Minibinder design against a Gammaproteobacteria DUF721 domain-containing protein

Starting design: SRKRIIRKAVRMVKKIVRIAKDPNLSKKEKLRKAKKIVKKLKKYLKENGMFSKLHEEFLDELLKELNEGKLNLSPDNEEMFEEVFAVLYQ

Target sequence: MQDKTTTNLTNFKPAGGLGSLFEKAKMHNHLNSLFQKALPSKLNGLTLCLVEEQKVTLLATNASVAFRAEKQRKTLLSIVQQVDGLSHTTSVLIKIEKIK

Folding the sequences together gives this model.
């Protein structure tokens, strides 16, 4: 297995085959797991959902969570930067989950 | 409910894998049946707000490898399928 996984999942180059897609999913879920471990309970309800080169998008379970998260952007950026592989992140975007 | 949606998505992918391995189906029949399931699965994920670009790429590649006779997955590898559908956006 090539260790080509990086912090920038959005610059994914098609490697062909299902294997590379499984590895991308695996890396994304691993980064989210690390984010969850670093996230304090007072900011509960956020999920790492998109990783770009210098931007991370977090998914809030509802508008209340999103509102609190918007007030804590600097803290959330610091938390994201603590995740191994995400230290170069410069911004955080918060979106509200639409799953019913 | 996210877990429920993922489980259904995984079941539908496992069905595609079983179709690909069915010795009683022609290649053309395998592709026809798999395409029908992929269309249903894409619609299901979209209706539930869980359809990502990664999901689209995965399902399209699944059909491509099935059509080329290259699909080499096991219906028993549930964890791998769960990993794909656990991704919320991409």

The starting design has 90 residues and four helices. Structures and binding outcomes here are computer predictions, not measurements. Target residues are labelled as such; all others are the binder's.

Helices 3 and 4 and nearby loops cover a helical stretch of the target, with L54, F58, L73, M80, F81 and V84 against target L18, L21, F22 and A25. In the tail, V87 meets target A25 and H28, while L88 and Y89 reach the target's strands. R2 forms a salt bridge with target E97 and, like M50, rests on target I99.

1. K27R leaves predicted binding about unchanged. Neither positive side chain makes lasting target contact from this helix 2 position. A salt bridge appears between E57 and target K24, but the starting design remains the current lead.

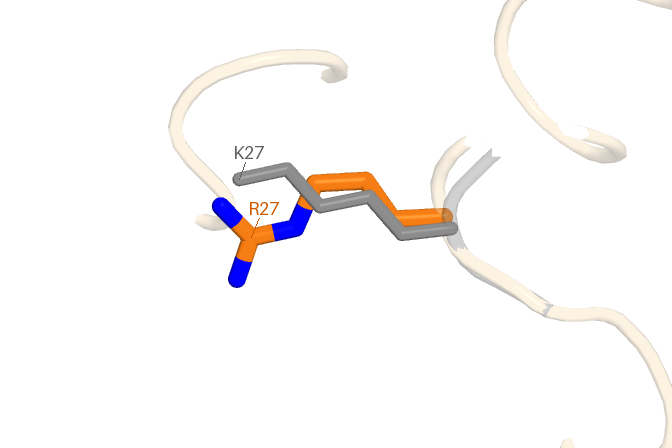
K27R, with the old binder laid onto the new pose and no target residue near enough to draw (throughout, old side chains are gray, new ones orange and target residues blue). Each close-up shows one of several predicted models, with close polar atoms joined by dashes; some don't hold up in repeat predictions, and the text doesn't count them.

2. The candidate with F58S, L62W, L73M and L88Y trails the current lead by far in predicted binding. It has no reliable pose, so its contacts are unknown. F58 and L73 normally cover target L18 and F22, and a small polar serine plausibly leaves that patch exposed, though any of the four swaps could be responsible.

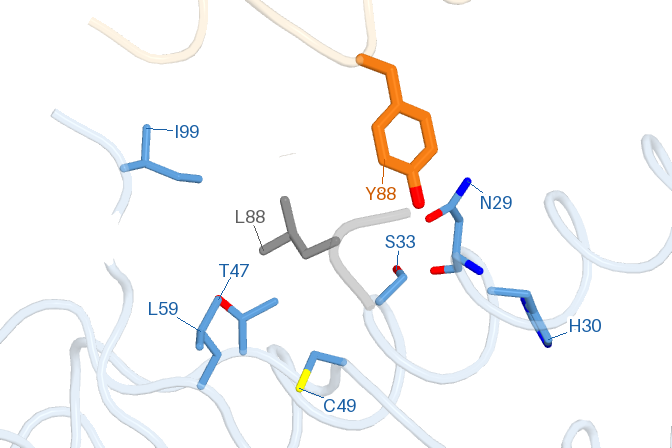
L88Y, with the variant laid onto the earlier pose beside target N29, H30, S33, T47, C49, L59 and I99.

3. With E47D, the binder is expected to grip about as well as before. The swap shortens an acidic side chain in helix 2 that has no stable target contact in either form. It is not kept.

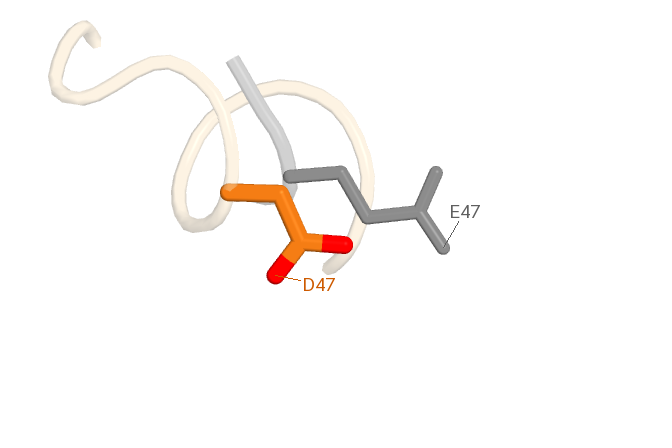
E47D, with no target residue near enough to draw.

4. N48Q is predicted to bind more strongly than the current lead. N48, in helix 2, only grazes target I99, whereas Q48 makes a backbone-to-backbone hydrogen bond with target K100. L62 also settles against target L18. Since the bond uses main-chain atoms, glutamine probably helps indirectly, by changing how this segment sits. This candidate becomes the current lead.

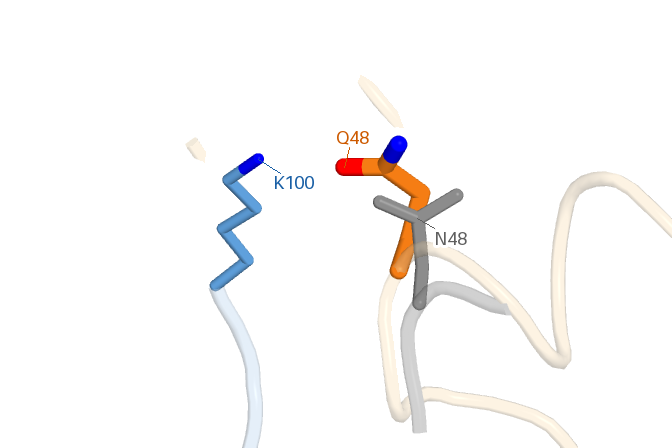
N48Q beside target K100.

5. Together, I5V, K36R, Q48N and L62M reduce predicted affinity. Restoring asparagine removes the bond to target K100, and V5 loses a faint contact with the target's end. M62 still meets target L18, and position 36 stays out of contact. F58 shifts from target F22 to L21, and L73 also leaves target F22. The reversal at 48 fits candidate 4, but is not isolated here.

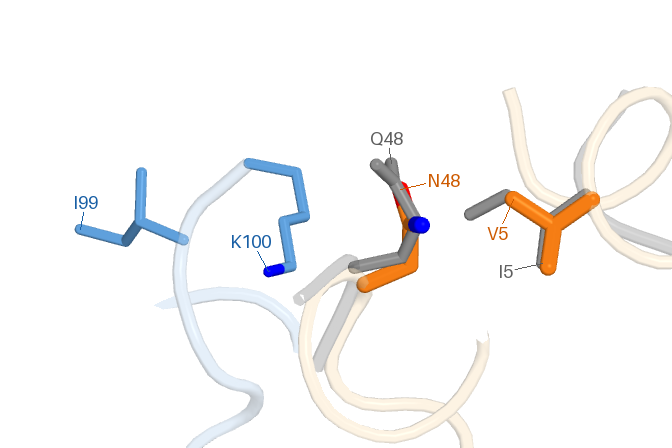
Q48N and I5V beside target I99 and K100.

6. Q48H, L73E, V87K and L88P bring a large predicted loss. H48 only brushes the target's end, and E73 abandons target L18 and F22, a greasy surface ill suited to a charge. K87 leaves target A25, although it hydrogen-bonds to the backbone of target C49. P88 makes only light contacts where leucine sat against target T47, L59 and I99. The damage cannot be assigned to one swap.

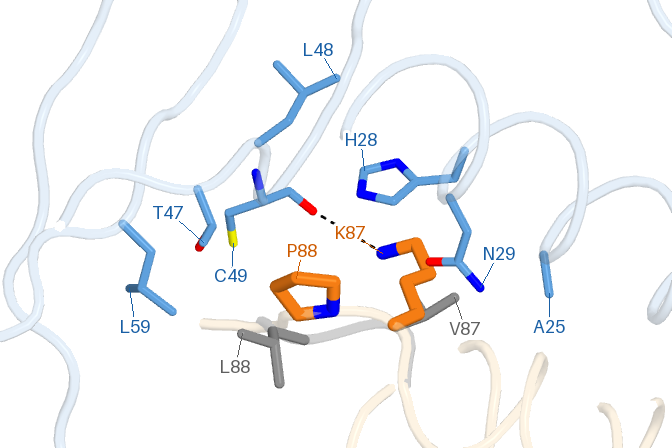
L88P and V87K near target A25, H28, N29, T47, L48, C49 and L59.

7. After Q48H, G49L, N72P and V87K, predicted binding falls sharply. No dependable pose emerges. Two swaps recur from candidate 6, at positions that hold target K100, A25 and H28 in the current lead. The others replace a flexible glycine and introduce a rigid proline, which could distort their loops.

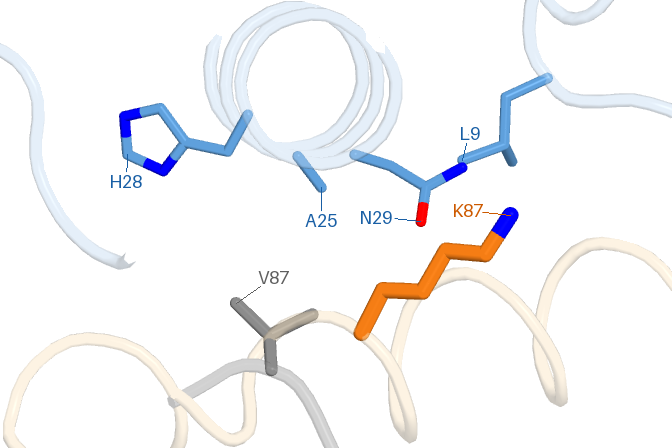
V87K near target L9, A25, H28 and N29.

8. The candidate with K15R, F81Y, L88P and Y89E surpasses the current lead in predicted binding. R15 stays clear of the target, and Y81 keeps an aromatic ring on target F22. P88 now lies against target H28, C49 and L59. E89 retains target L59 but gives up tyrosine's contacts with target C49 and K95, and sits near the like-charged target E97. Q90 gains contact with target C49 and a backbone hydrogen bond to target K95. A better-seated tail may explain the gain, though no swap is isolated. All four carry forward into the new current lead.

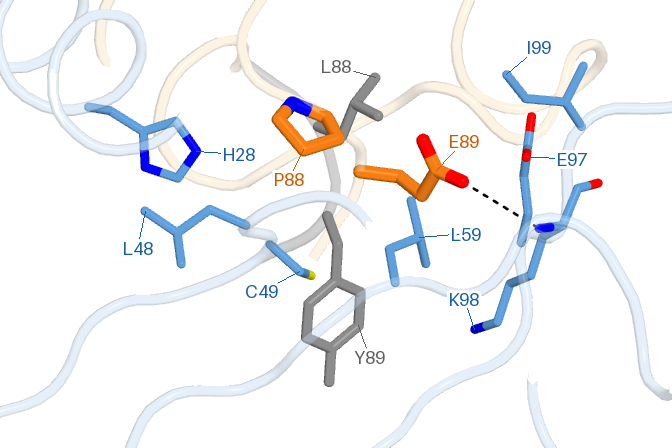
Y89E and L88P near target H28, L48, C49, L59, E97, K98 and I99.

9. With V87H, the modelled grip is much weaker. Histidine keeps target H28 but loses target A25. P88 comes off target L59, R2 off target I99, and the Q48 bond disappears. The larger, more polar ring probably fits poorly where valine nestles against a small alanine.

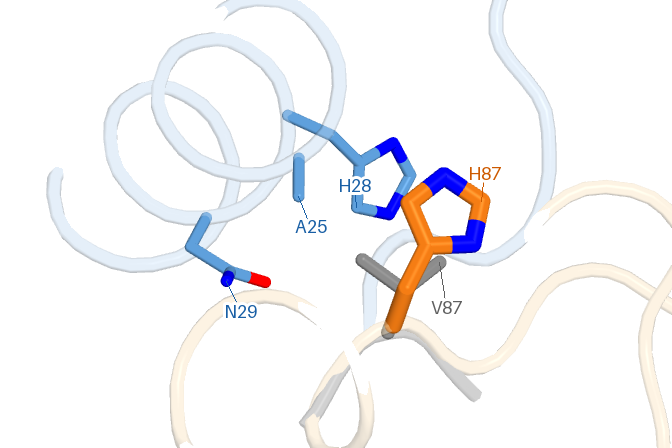
V87H beside target A25, H28 and N29.

10. E89A is predicted to be weaker than the current lead. Alanine removes the like charge near target E97, but it no longer reaches target L59 and merely skims target C49. Q90 also loses its bond to target K95. A longer side chain seems to help seat the tail, outweighing any repulsion.

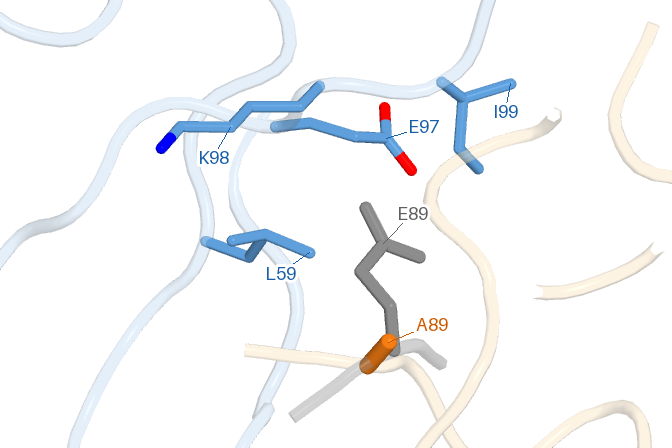
E89A near target L59, E97, K98 and I99.

11. V84F greatly reduces predicted affinity. In helix 4, valine meets only target F22, while phenylalanine reaches target L21 and A25 too. However, E61 leaves target L21, L73 leaves target F22, and the Q48 bond is lost. The bulky ring likely crowds an already filled interface and displaces its neighbours.

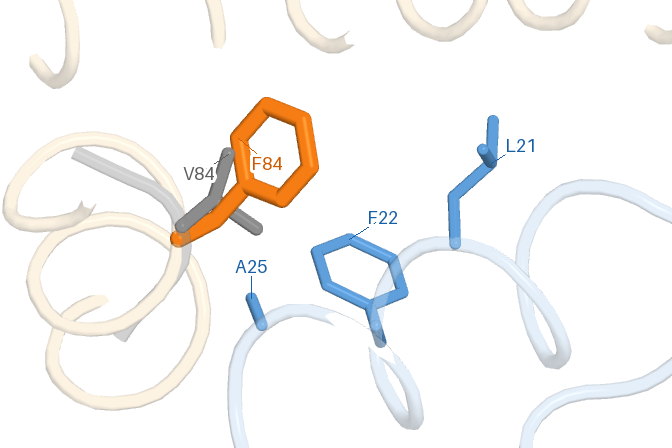
V84F against target L21, F22 and A25.

12. R2Y, F58I, L62M and Y81W amount to a heavy predicted loss. Y2 replaces the salt bridge to target E97 with a hydrogen bond and leaves target I99. I58 trades target L18 for L21, while M62 and W81 keep their partners. Q48, M50 and E83 also lose contacts. Both the lost charge and the reshaped hydrophobic face may contribute.

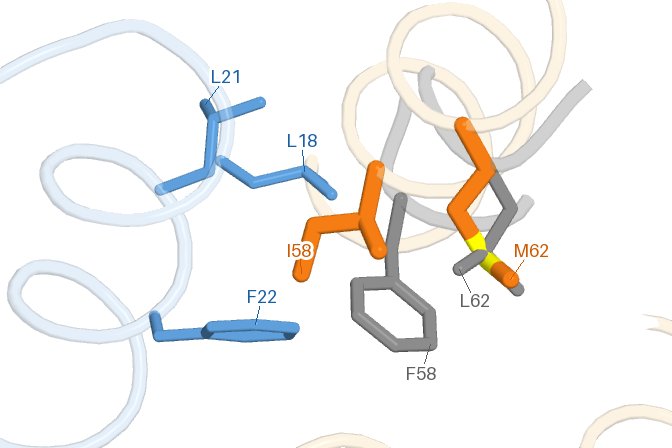
F58I and L62M near target L18, L21 and F22.

13. Predicted binding declines after R2F. Phenylalanine in helix 1 cannot pair with target E97 and hardly reaches target I99. The Q48 bond and E89's contact with target L59 also go, suggesting that arginine helps hold the target's end in place.

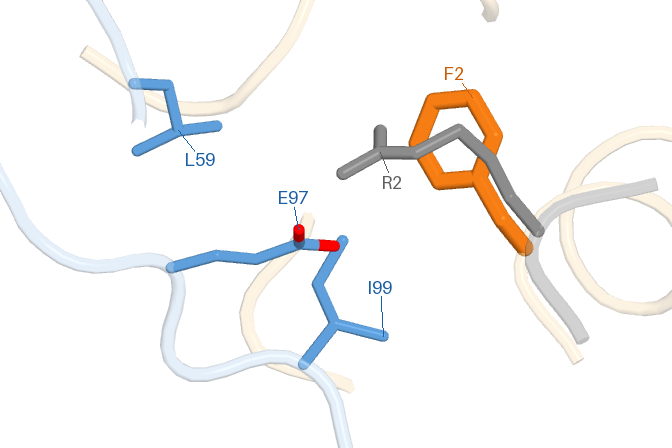
R2F near target L59, E97 and I99.

14. The E61R candidate resembles the current lead in predicted binding. Both residues lie against target G17, L18 and L21 from helix 3, so the side chain's long stem probably matters more than its charge. P88 and E89 slip off target L59 without evident cost. The swap is not kept.

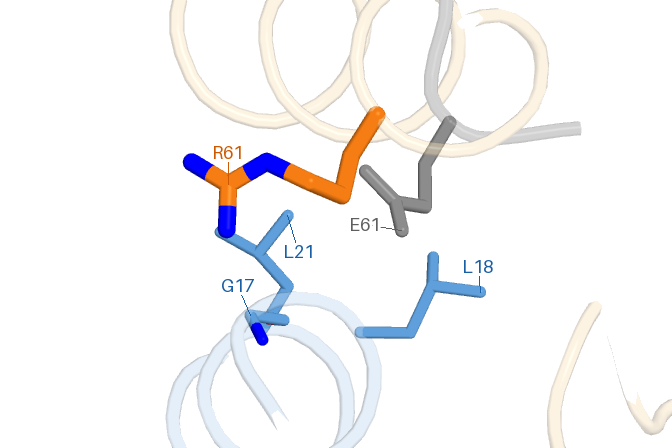
E61R against target G17, L18 and L21.

15. With V87P, the binder is expected to hold far less well. Like histidine and lysine, proline keeps target H28 but loses target A25. The tail's neighbouring contacts loosen, and the Q48 bond vanishes. Proline is compact and nonpolar, so valine's branched shape or backbone freedom appears to matter too.

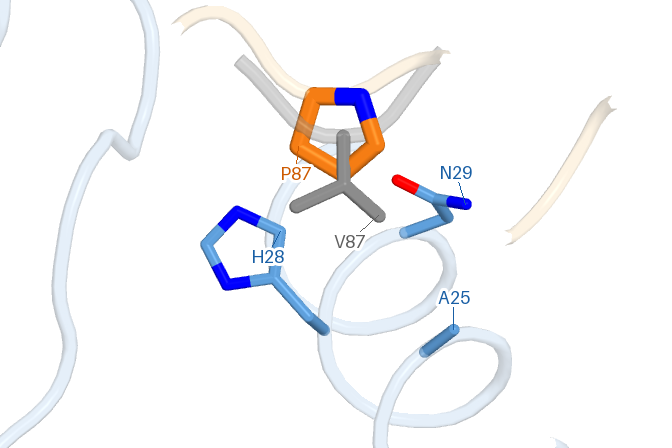
V87P beside target A25, H28 and N29.

16. R2I comes out weaker than the current lead in prediction. Isoleucine preserves packing on target I99 but not the salt bridge to target E97. Hydrogen bonds from Q48 and E65 are lost, as is E89's contact with target L59. Hydrophobic contact alone apparently cannot replace arginine.

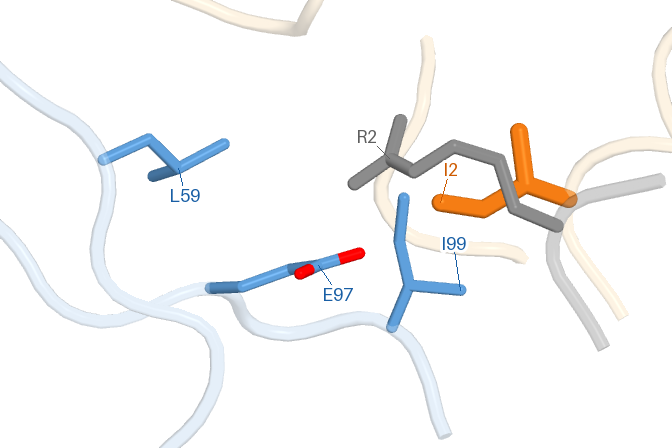
R2I near target L59, E97 and I99.

The best design is candidate 8, carrying K15R, N48Q, F81Y, L88P and Y89E. It has a confidently modelled interface and is predicted to bind far better than the start.

Final sequence: SRKRIIRKAVRMVKRIVRIAKDPNLSKKEKLRKAKKIVKKLKKYLKEQGMFSKLHEEFLDELLKELNEGKLNLSPDNEEMYEEVFAVPEQ

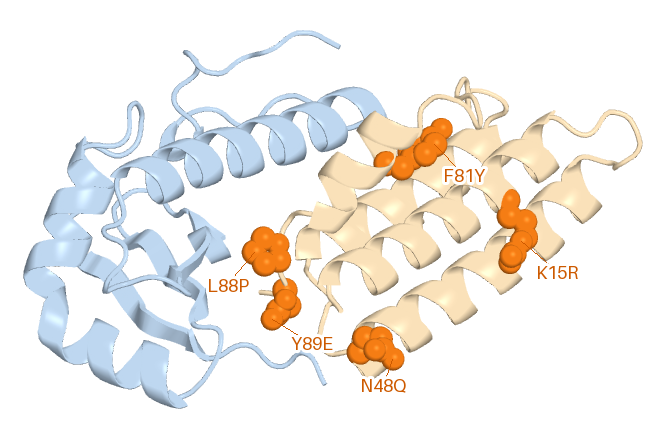
The final complex, with the target pale blue, the binder pale orange and side chains that differ from the start as orange spheres.

The predictions favor a close-fitting hydrophobic face over target L18, L21, F22 and A25, built from L54, F58, L62, L73, M80 and Y81, though these are not tested singly. They favor compact valines at 84 and 87, arginine at 2 for target E97, and glutamine at 48, which accompanies the backbone bond to target K100. The best tail places P88 and a long side chain at 89 against target L59, with Q90 bonded to the target's strands. Position 61 accepts a long side chain of either charge, and 27 and 47 tolerate conservative swaps. The predictions argue against bulk at 84, histidine or proline at 87, alanine at 89 and losing the positive charge at 2.